Client: The target is a pre-rRNA processing protein from Lotharella: MVALFDNSVKLHILLDSSFLYYIVKNKINFFEIFNQFFNKNYILYVTECIIKEISNLKSHNKILIRFINNSTIKKLKCFHIQSYADRCITNKIKSTNLFTLATQDKLLIKTVIKFTRVISFKKKKIVVI

The starting nanobody is: EVQLVESGGGLVQPGGSLRLSCTTSTSLSTFAEMGWYRQAPGKQRELVASITVLDIIDYADSMKGRFTISRDNARNTVFLEMNNLTTEDTAVYYCNAVRGYRFRGRKSYWGQGTQVTVSS

Structure prediction before any mutation:
């Protein structure tokens, strides 16, 4: 039996720094919006590369780190040599076929759209591409 | 064509244990995620446990500590070890396999199910 789309199976959503920054900067009630839009049927992830990238930001880094340290966001280990966060994200999407990506980065969207769906905010509303 | 075959169900007394197996016709590496779901009469199908290609495991809250999911890539098999069973665990247990996303979605495959009955 083959199901093309099955709401009983949770989405695995990988978050990048641009998406997280947008949420904090615009004071978006992220969990309420995501719970309503996805019917609570999702799991959130960040990579170690994204955590490191956020830690090096000049502003909002404390709020972003607290957001990431929410117990509902899973942290993925990165076992790669000399890679940037965008490259790490792209590789995980391509190699696993597991993750939907949440990002505001237009260049990253163009890179991954052939492999997965993308979640973004437009005017503070969720758009799925 | 993808086939999922469950085995290991049956009748067990409360407090007992069972091990379910799900064997696939293709390599487990072709799936992004595999899992076990269950459906009791008159209820909706619910997640029991899932495991991703990266060994990320998710358990439904009521199953934590009692159930363990694992996989054996060499045998193309995913297991569910169920301990301390109660009558509330009585259901048909379904194996699920998910291929990753294409541009417009993901594909999901289901087995025919195996009955687990917990009764004295």
């Amino acid at each position: 039996m083959v199901a093309l789309f099955d709401n009983s199976v949770k989405l695995h959503i990988l978050l990048d720094s641009s998406f997280l920054y947008y949420i904090v900067k615009n004071k978006i009630n992220f969990f309420e919006i995501f719970n309503q839009f996805f019917n609570k049927n999702y799991i959130l992830y960040v990579t170690e590369c994204i955590i490191k990238e956020i830690s090096n930001l000049k502003s909002h880094n404390k709020i972003l780190i607290r957001f990431i340290n929410n117990s509902t966001i899973k942290k993925l280990k990165c076992f790669h040599i000399q890679s940037y966060a965008d490259r790490c994200i792209t590789n995980k999407i391509k190699s696993t076929n597991l993750f939907t990506l949440a990002t505001q980065d237009k260049l990253l969207i163009k890179t991954v759209i052939k492999f997965t769906r993308v979640i973004s905010f437009k005017k503070k509303k969720i758009v799925v591409i | 064509e993808v086939q999922l075959v469950e085995s290991g169900g049956g009748l067990v007394q409360p407090g007992g244990s069972l091990r379910l197996s799900c064997t696939t016709s293709t390599s487990l590496s072709t799936f992004a995620e595999m899992g076990w779901y269950r459906q009791a009469p008159g209820k909706q199908r619910e997640l029991v446990a899932s495991i991703t290609v990266l060994d990320i495991i998710d358990y439904a809250d009521s199953m934590k500590g009692r159930f363990t999911i694992s996989r054996d890539n060499a045998r193309n098999t995913v297991f569910l070890e169920m301990n301390n069973l109660t009558t509330e665990d009585t259901a048909v247990y379904y194996c699920n396999a998910v291929r990753g996303y294409r541009f417009r979605g993901r594909k999901s495959y289901w087995g025919q199910g195996t009955q687990v009955t917990v009764s004295s």

Consultant: All structures and binding effects discussed here are computed predictions, not laboratory measurements.

Client: With each chain numbered sequentially, the first design is S108→Y in the binder's CDR3. S108 forms a backbone-to-backbone hydrogen bond with target A3. What happens?

Consultant: The replacement is predicted to be tolerated, without gain, so the starting nanobody remains the incumbent. Y108 touches target D6 and V9 and hydrogen-bonds to D6's backbone. Binder R106 loses its hold on those same residues, so the changes may cancel.

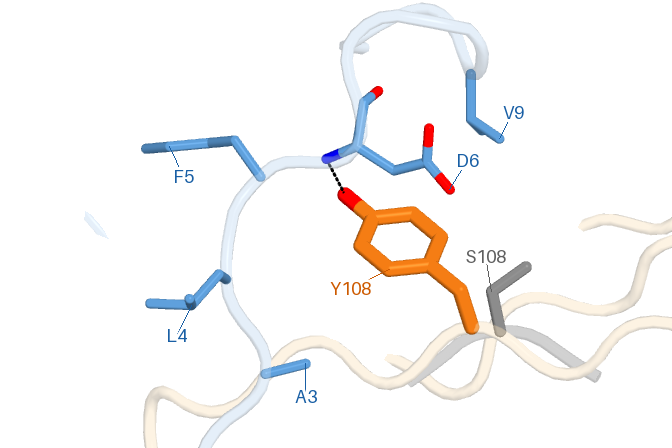
S108→Y near target A3, D6 and V9, with the old side chain gray, the new one orange and target residues blue. These views use one predicted model apiece and draw its polar contacts as dashes; the text goes by what most predictions agree on, which may be fewer bonds.

Client: What about R104→I + Y109→Q? R104 only grazes target R117, while Y109 rests against target V2.

Consultant: Predicted binding is about the same, and the incumbent stays. I104 remains peripheral and Q109 finds no lasting partner. New hydrogen bonds from binder Y37, R99 and R102 may offset the lost contacts.

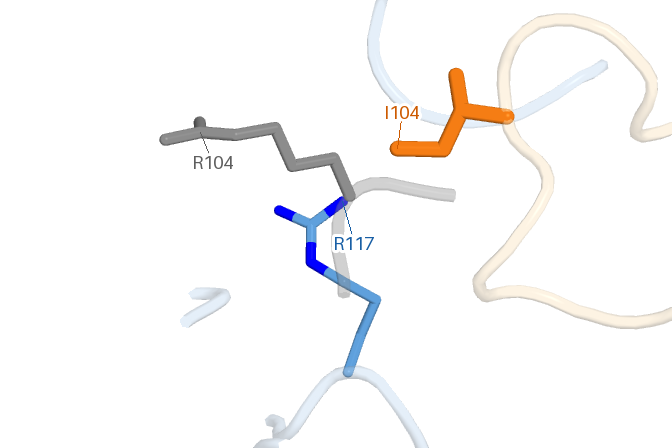
R104→I beside target R117, with the old binder overlaid on the new pose.

Client: In CDR2, T52 lies against target L98. How does T52→L fare?

Consultant: It is predicted to be severely damaging. No reliable bound arrangement emerges, so I can only infer that leucine is too bulky here, despite its hydrophobic neighbor.

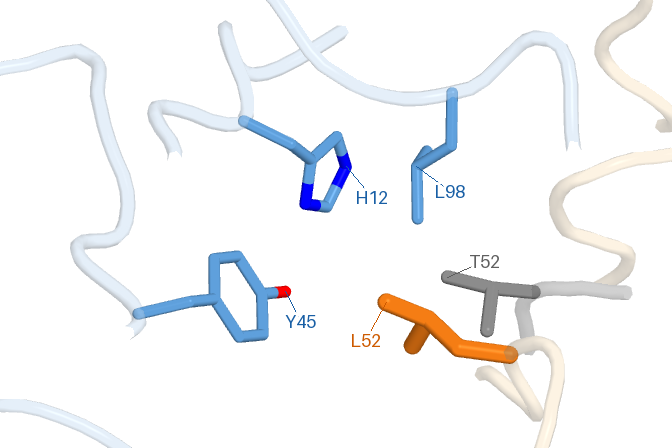
T52→L with target H12, Y45 and L98.

Client: Nearby, binder L54 contacts target T96 and F99. What does L54→F do?

Consultant: This design is predicted to bind much more weakly, and its placement is uncertain. Phenylalanine is still hydrophobic, but its rigid ring may not fit where leucine does.

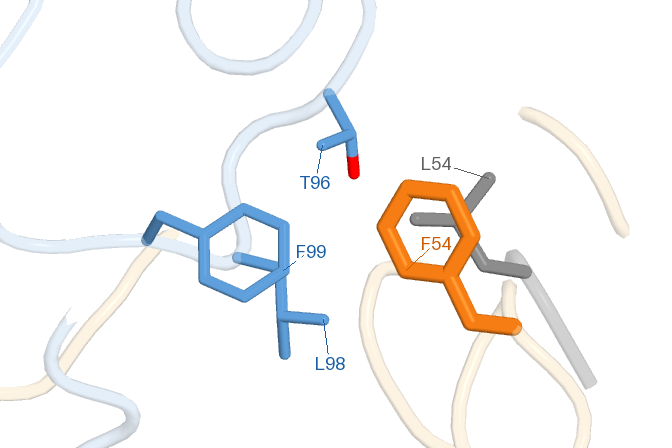
L54→F with target T96, L98 and F99.

Client: And V53→F, where the valine touches target T96?

Consultant: Much weaker binding is predicted, with no dependable complex to inspect. A large ring plausibly crowds the target or distorts CDR2.

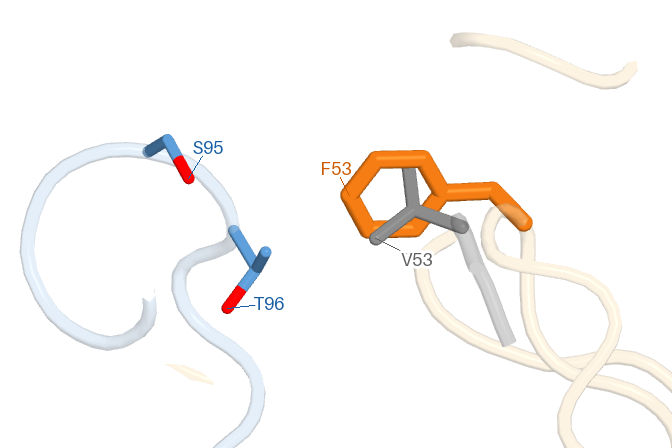
V53→F beside target S95 and T96.

Client: In CDR3, Y101 nestles against target L11, L98, F99 and T116, and S108 bonds to target A3. What about Y101→G + S108→R?

Consultant: The pair is predicted to be damaging, and the binding geometry is unresolved. Glycine removes a broad aromatic surface and may loosen the loop, though the arginine could also contribute.

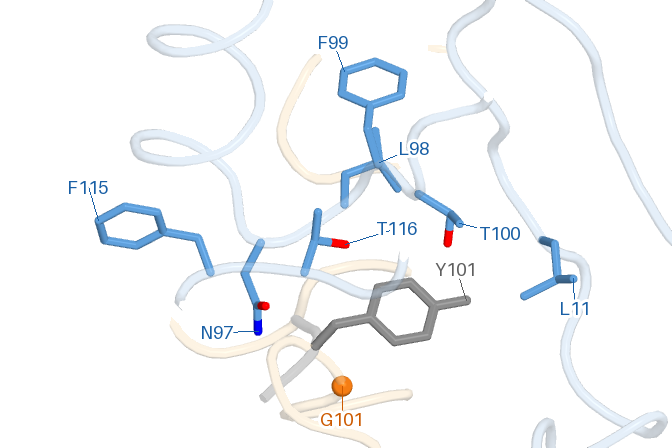
Y101→G among target L11, L98, F99 and T116.

Client: Binder G100 only brushes target N97. What comes of G100→R?

Consultant: The design is predicted to bind more weakly and has no well-defined docking. The loop may need glycine's flexibility, or lack room for a long side chain.

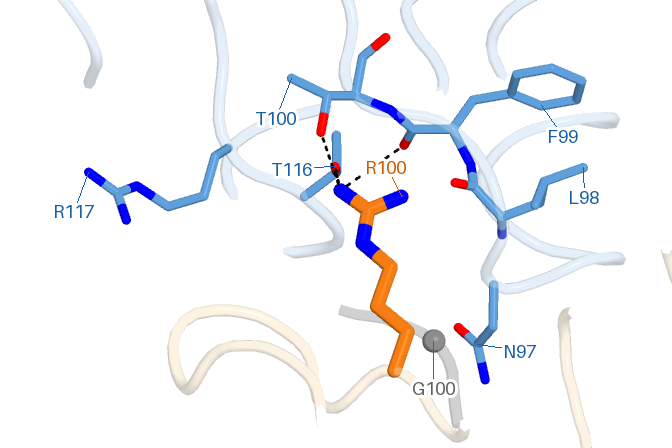
G100→R near target N97, L98 and T116.

Client: Suppose we take Y101→G + S108→D, again changing the tyrosine by target L98 and the serine by target A3?

Consultant: That too is predicted to be damaging, without a trustworthy structure. Similar results with opposite charges at binder position 108 suggest the shared tyrosine loss matters, but neither design isolates it.

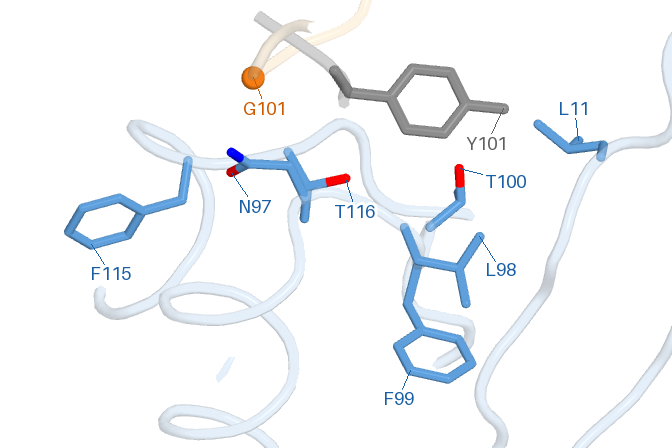
Y101→G with target L11, L98, F99 and T116.

Client: How about T52→N + S108→D, at the contacts with target L98 and A3, respectively?

Consultant: Weaker binding is predicted, so the starting nanobody is still the incumbent. The new contacts cannot be assigned. Asparagine lacks threonine's methyl group and may fit target L98 less well, but the aspartate's share is unknown.

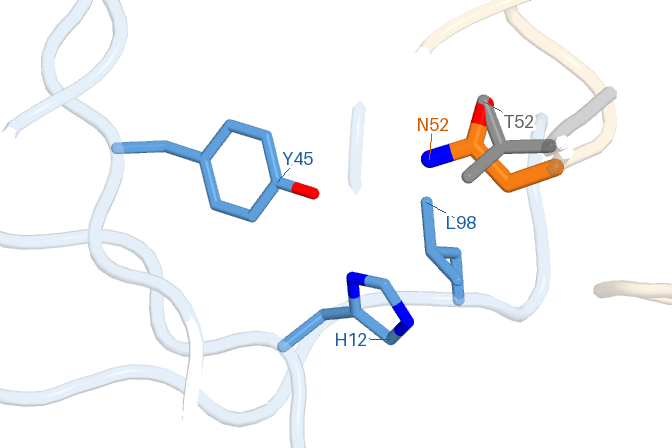
T52→N with target H12, Y45 and L98.

Client: Binder R106 leans on target V9 and hydrogen-bonds to the backbones of target D6 and V9. What does R106→F give?

Consultant: It is predicted to bind more tightly and becomes the incumbent. F106 keeps the V9 contact without those hydrogen bonds, while binder Y101 loses touch with target F99 and T116. These losses do not explain a gain, though a nonpolar ring may suit the valine better than a charged side chain.

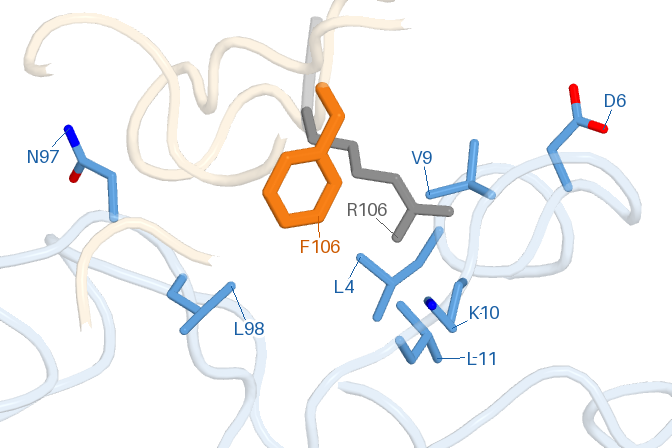
R106→F near target D6, V9 and L11.

Client: With F106 carried forward, what about G100→L + R102→L? G100 skims target N97, and R102 lies against it.

Consultant: Together they are predicted to be highly damaging, leaving the nanobody's position unclear. Either added bulk at 100 or loss of a polar partner for N97 could be responsible.

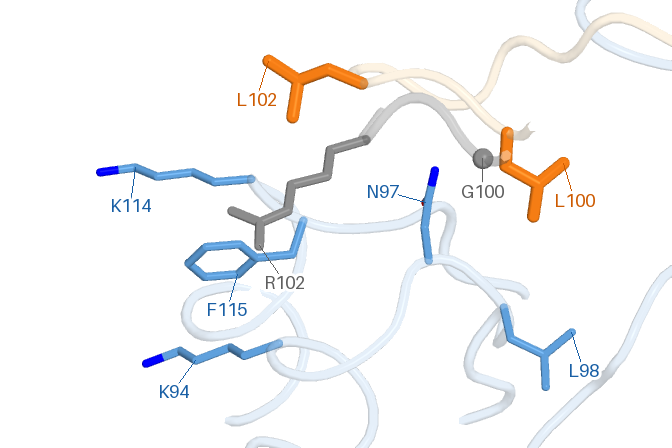
G100→L + R102→L near target N97, L98 and F115.

Client: Returning to binder L54, against target T96 and F99, how does L54→N do?

Consultant: The prediction is much weaker binding, with no settled complex. Asparagine is close to leucine in size but polar. Taken with the phenylalanine design, this suggests the site needs both hydrophobicity and a particular shape.

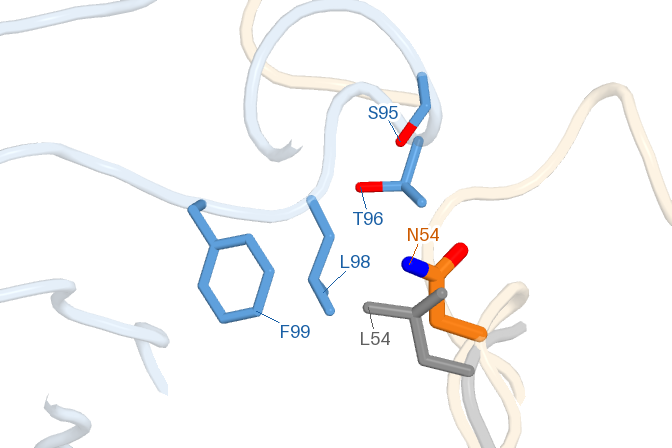
L54→N with target T96, L98 and F99.

Client: Next is F103→R + S108→Q. In the incumbent, F103 hardly reaches target K114, and S108 now has no persistent contact.

Consultant: This pair is predicted to be advantageous, and both replacements join F106 in the new incumbent. R103 hydrogen-bonds to the backbones of target I113 and I129 and lies along target I113, K114 and T116. Q108 meets target V9. Arginine's reach and hydrogen-bond donors probably suit exposed backbone oxygens, but either replacement could supply the gain.

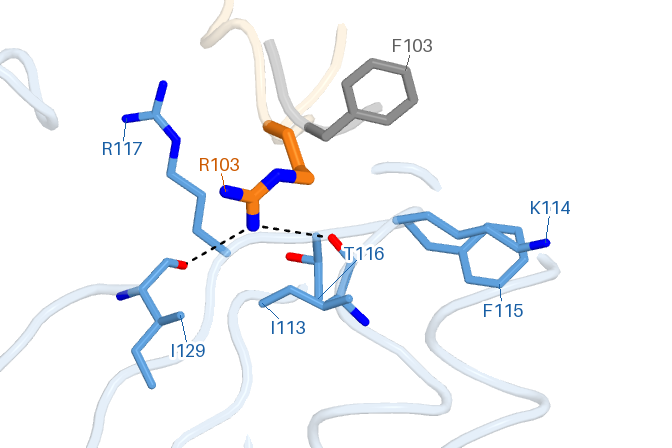
F103→R among target I113, K114, T116 and I129.

Client: What if those contacts, around target I113 and V9, are changed by R103→P + Q108→S?

Consultant: That design is predicted to bind more weakly, so R103 and Q108 stay. P103 touches target K114, F115 and T116 but cannot donate hydrogen bonds, and S108 scarcely reaches V9. Either loss could matter, as could proline's backbone constraint.

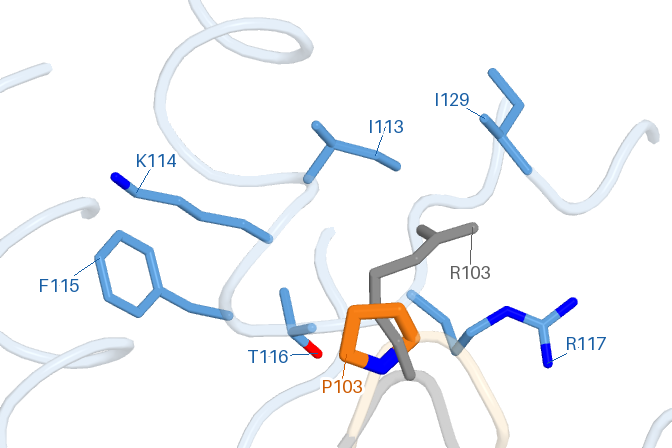
R103→P with target I113, K114, F115, T116 and I129.

Client: In CDR2, S50 hydrogen-bonds to target K10. What is the effect of S50→G?

Consultant: It is predicted to be strongly damaging. G50 makes no stable contact, and binder E33 also loses its salt bridge to K10. The serine hydroxyl may hold the lysine in place for its acidic partner.

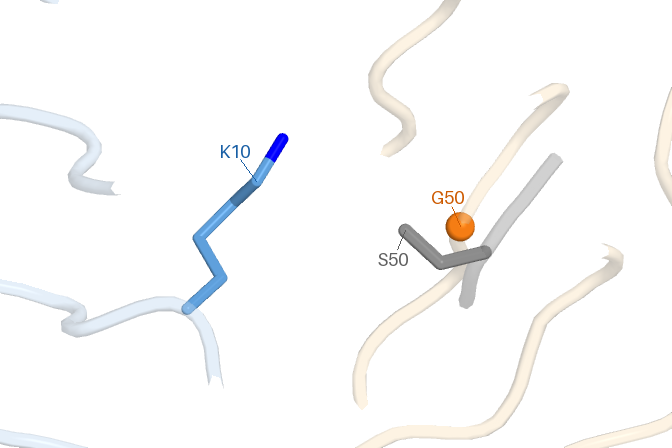
S50→G beside target K10.

Client: Binder R102 now only lightly touches target N97 and F115. And R102→Y?

Consultant: It is predicted to be tolerated but no better, so R102 is kept. Y102 contacts target N97 through T100 and T116, and hydrogen-bonds to the backbone of target L98. The richer contacts do not explain the unchanged outcome.

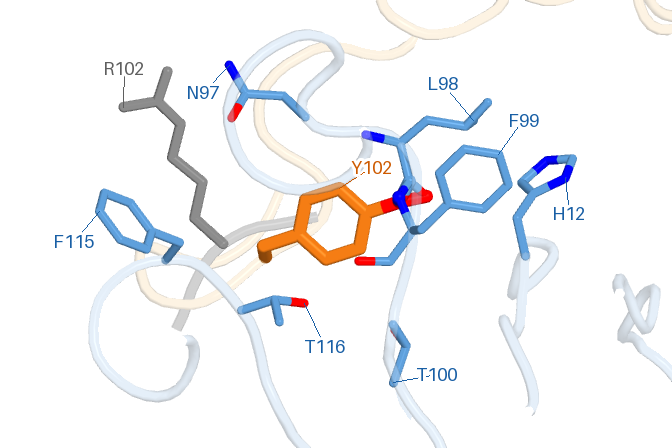
R102→Y among target N97, L98, F99, T100 and T116.

Client: In CDR1, A32 sits against target L98. What does A32→V do?

Consultant: This design is predicted to bind much more tightly and takes over as incumbent. V32 touches both N97 and L98 on the target. Binder G100 gains a backbone hydrogen bond to N97 and binder F106 reaches target L11, although binder V53 and L54 leave target T96. Valine's modest extra bulk probably fills a gap and reseats the loops.

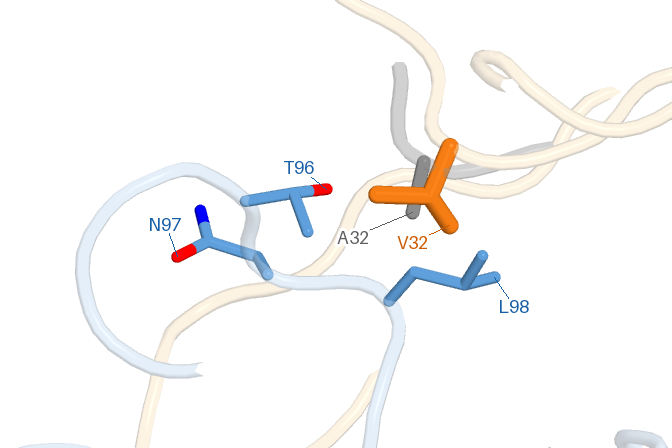
A32→V with target T96, N97 and L98.

Client: With binder G100's backbone now bonded to target N97, what about G100→L alone?

Consultant: Far weaker binding is predicted. L100 keeps that bond and presses against target N97 and L98, but binder F106 loses target L11. The added side chain may displace CDR3, consistent with the other designs that replace this glycine.

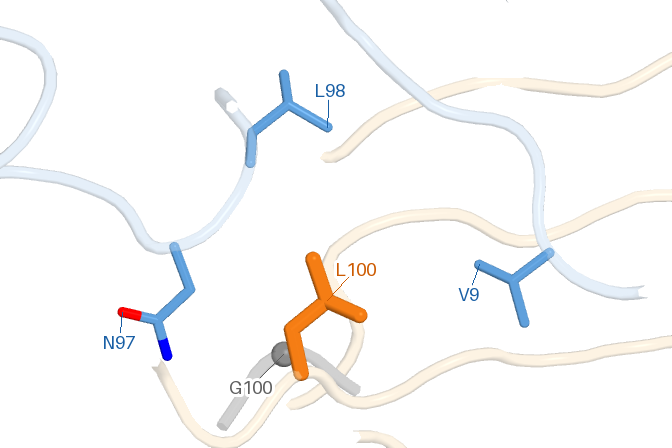
G100→L near target V9, N97 and L98.

Client: Which design is best overall?

Consultant: The one carrying A32→V + F103→R + R106→F + S108→Q. It is predicted to bind much more tightly than the start, with a confidently modelled interface: EVQLVESGGGLVQPGGSLRLSCTTSTSLSTFVEMGWYRQAPGKQRELVASITVLDIIDYADSMKGRFTISRDNARNTVFLEMNNLTTEDTAVYYCNAVRGYRRRGFKQYWGQGTQVTVSS

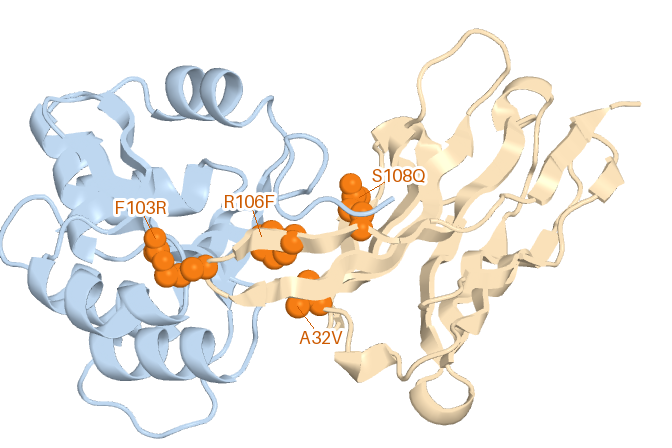
The final complex, with the target pale blue, the binder pale orange and the side chains that differ from the start as orange spheres.

Client: So what does this target want from a binder?

Consultant: The predictions favor snug, moderately sized side chains around target N97, L98 and F99: binder V32, T52 and L54, with I56 nearby against target Y45 and K74. Target K10 calls for polar partners, namely the hydroxyl of binder S50 and the acids E33 and D58, with E33 also bonding to target H12.

In CDR3, they favor hydrophobic F106 against target V9 and L11. They also favor, as a pair, R103 donating hydrogen bonds to the target backbone at I113, T116 and I129, and polar Q108 beside target S8 and V9.

They argue against enlarging binder positions 52 to 54, making 54 polar, removing the hydroxyl at 50 or adding a bulky side chain at 100. Glycine at 101 and proline at 103 also look unfavorable, though each appears only in paired replacements. Extra contacts alone do not ensure tighter predicted binding; how a side chain fits with its neighbors seems to matter more.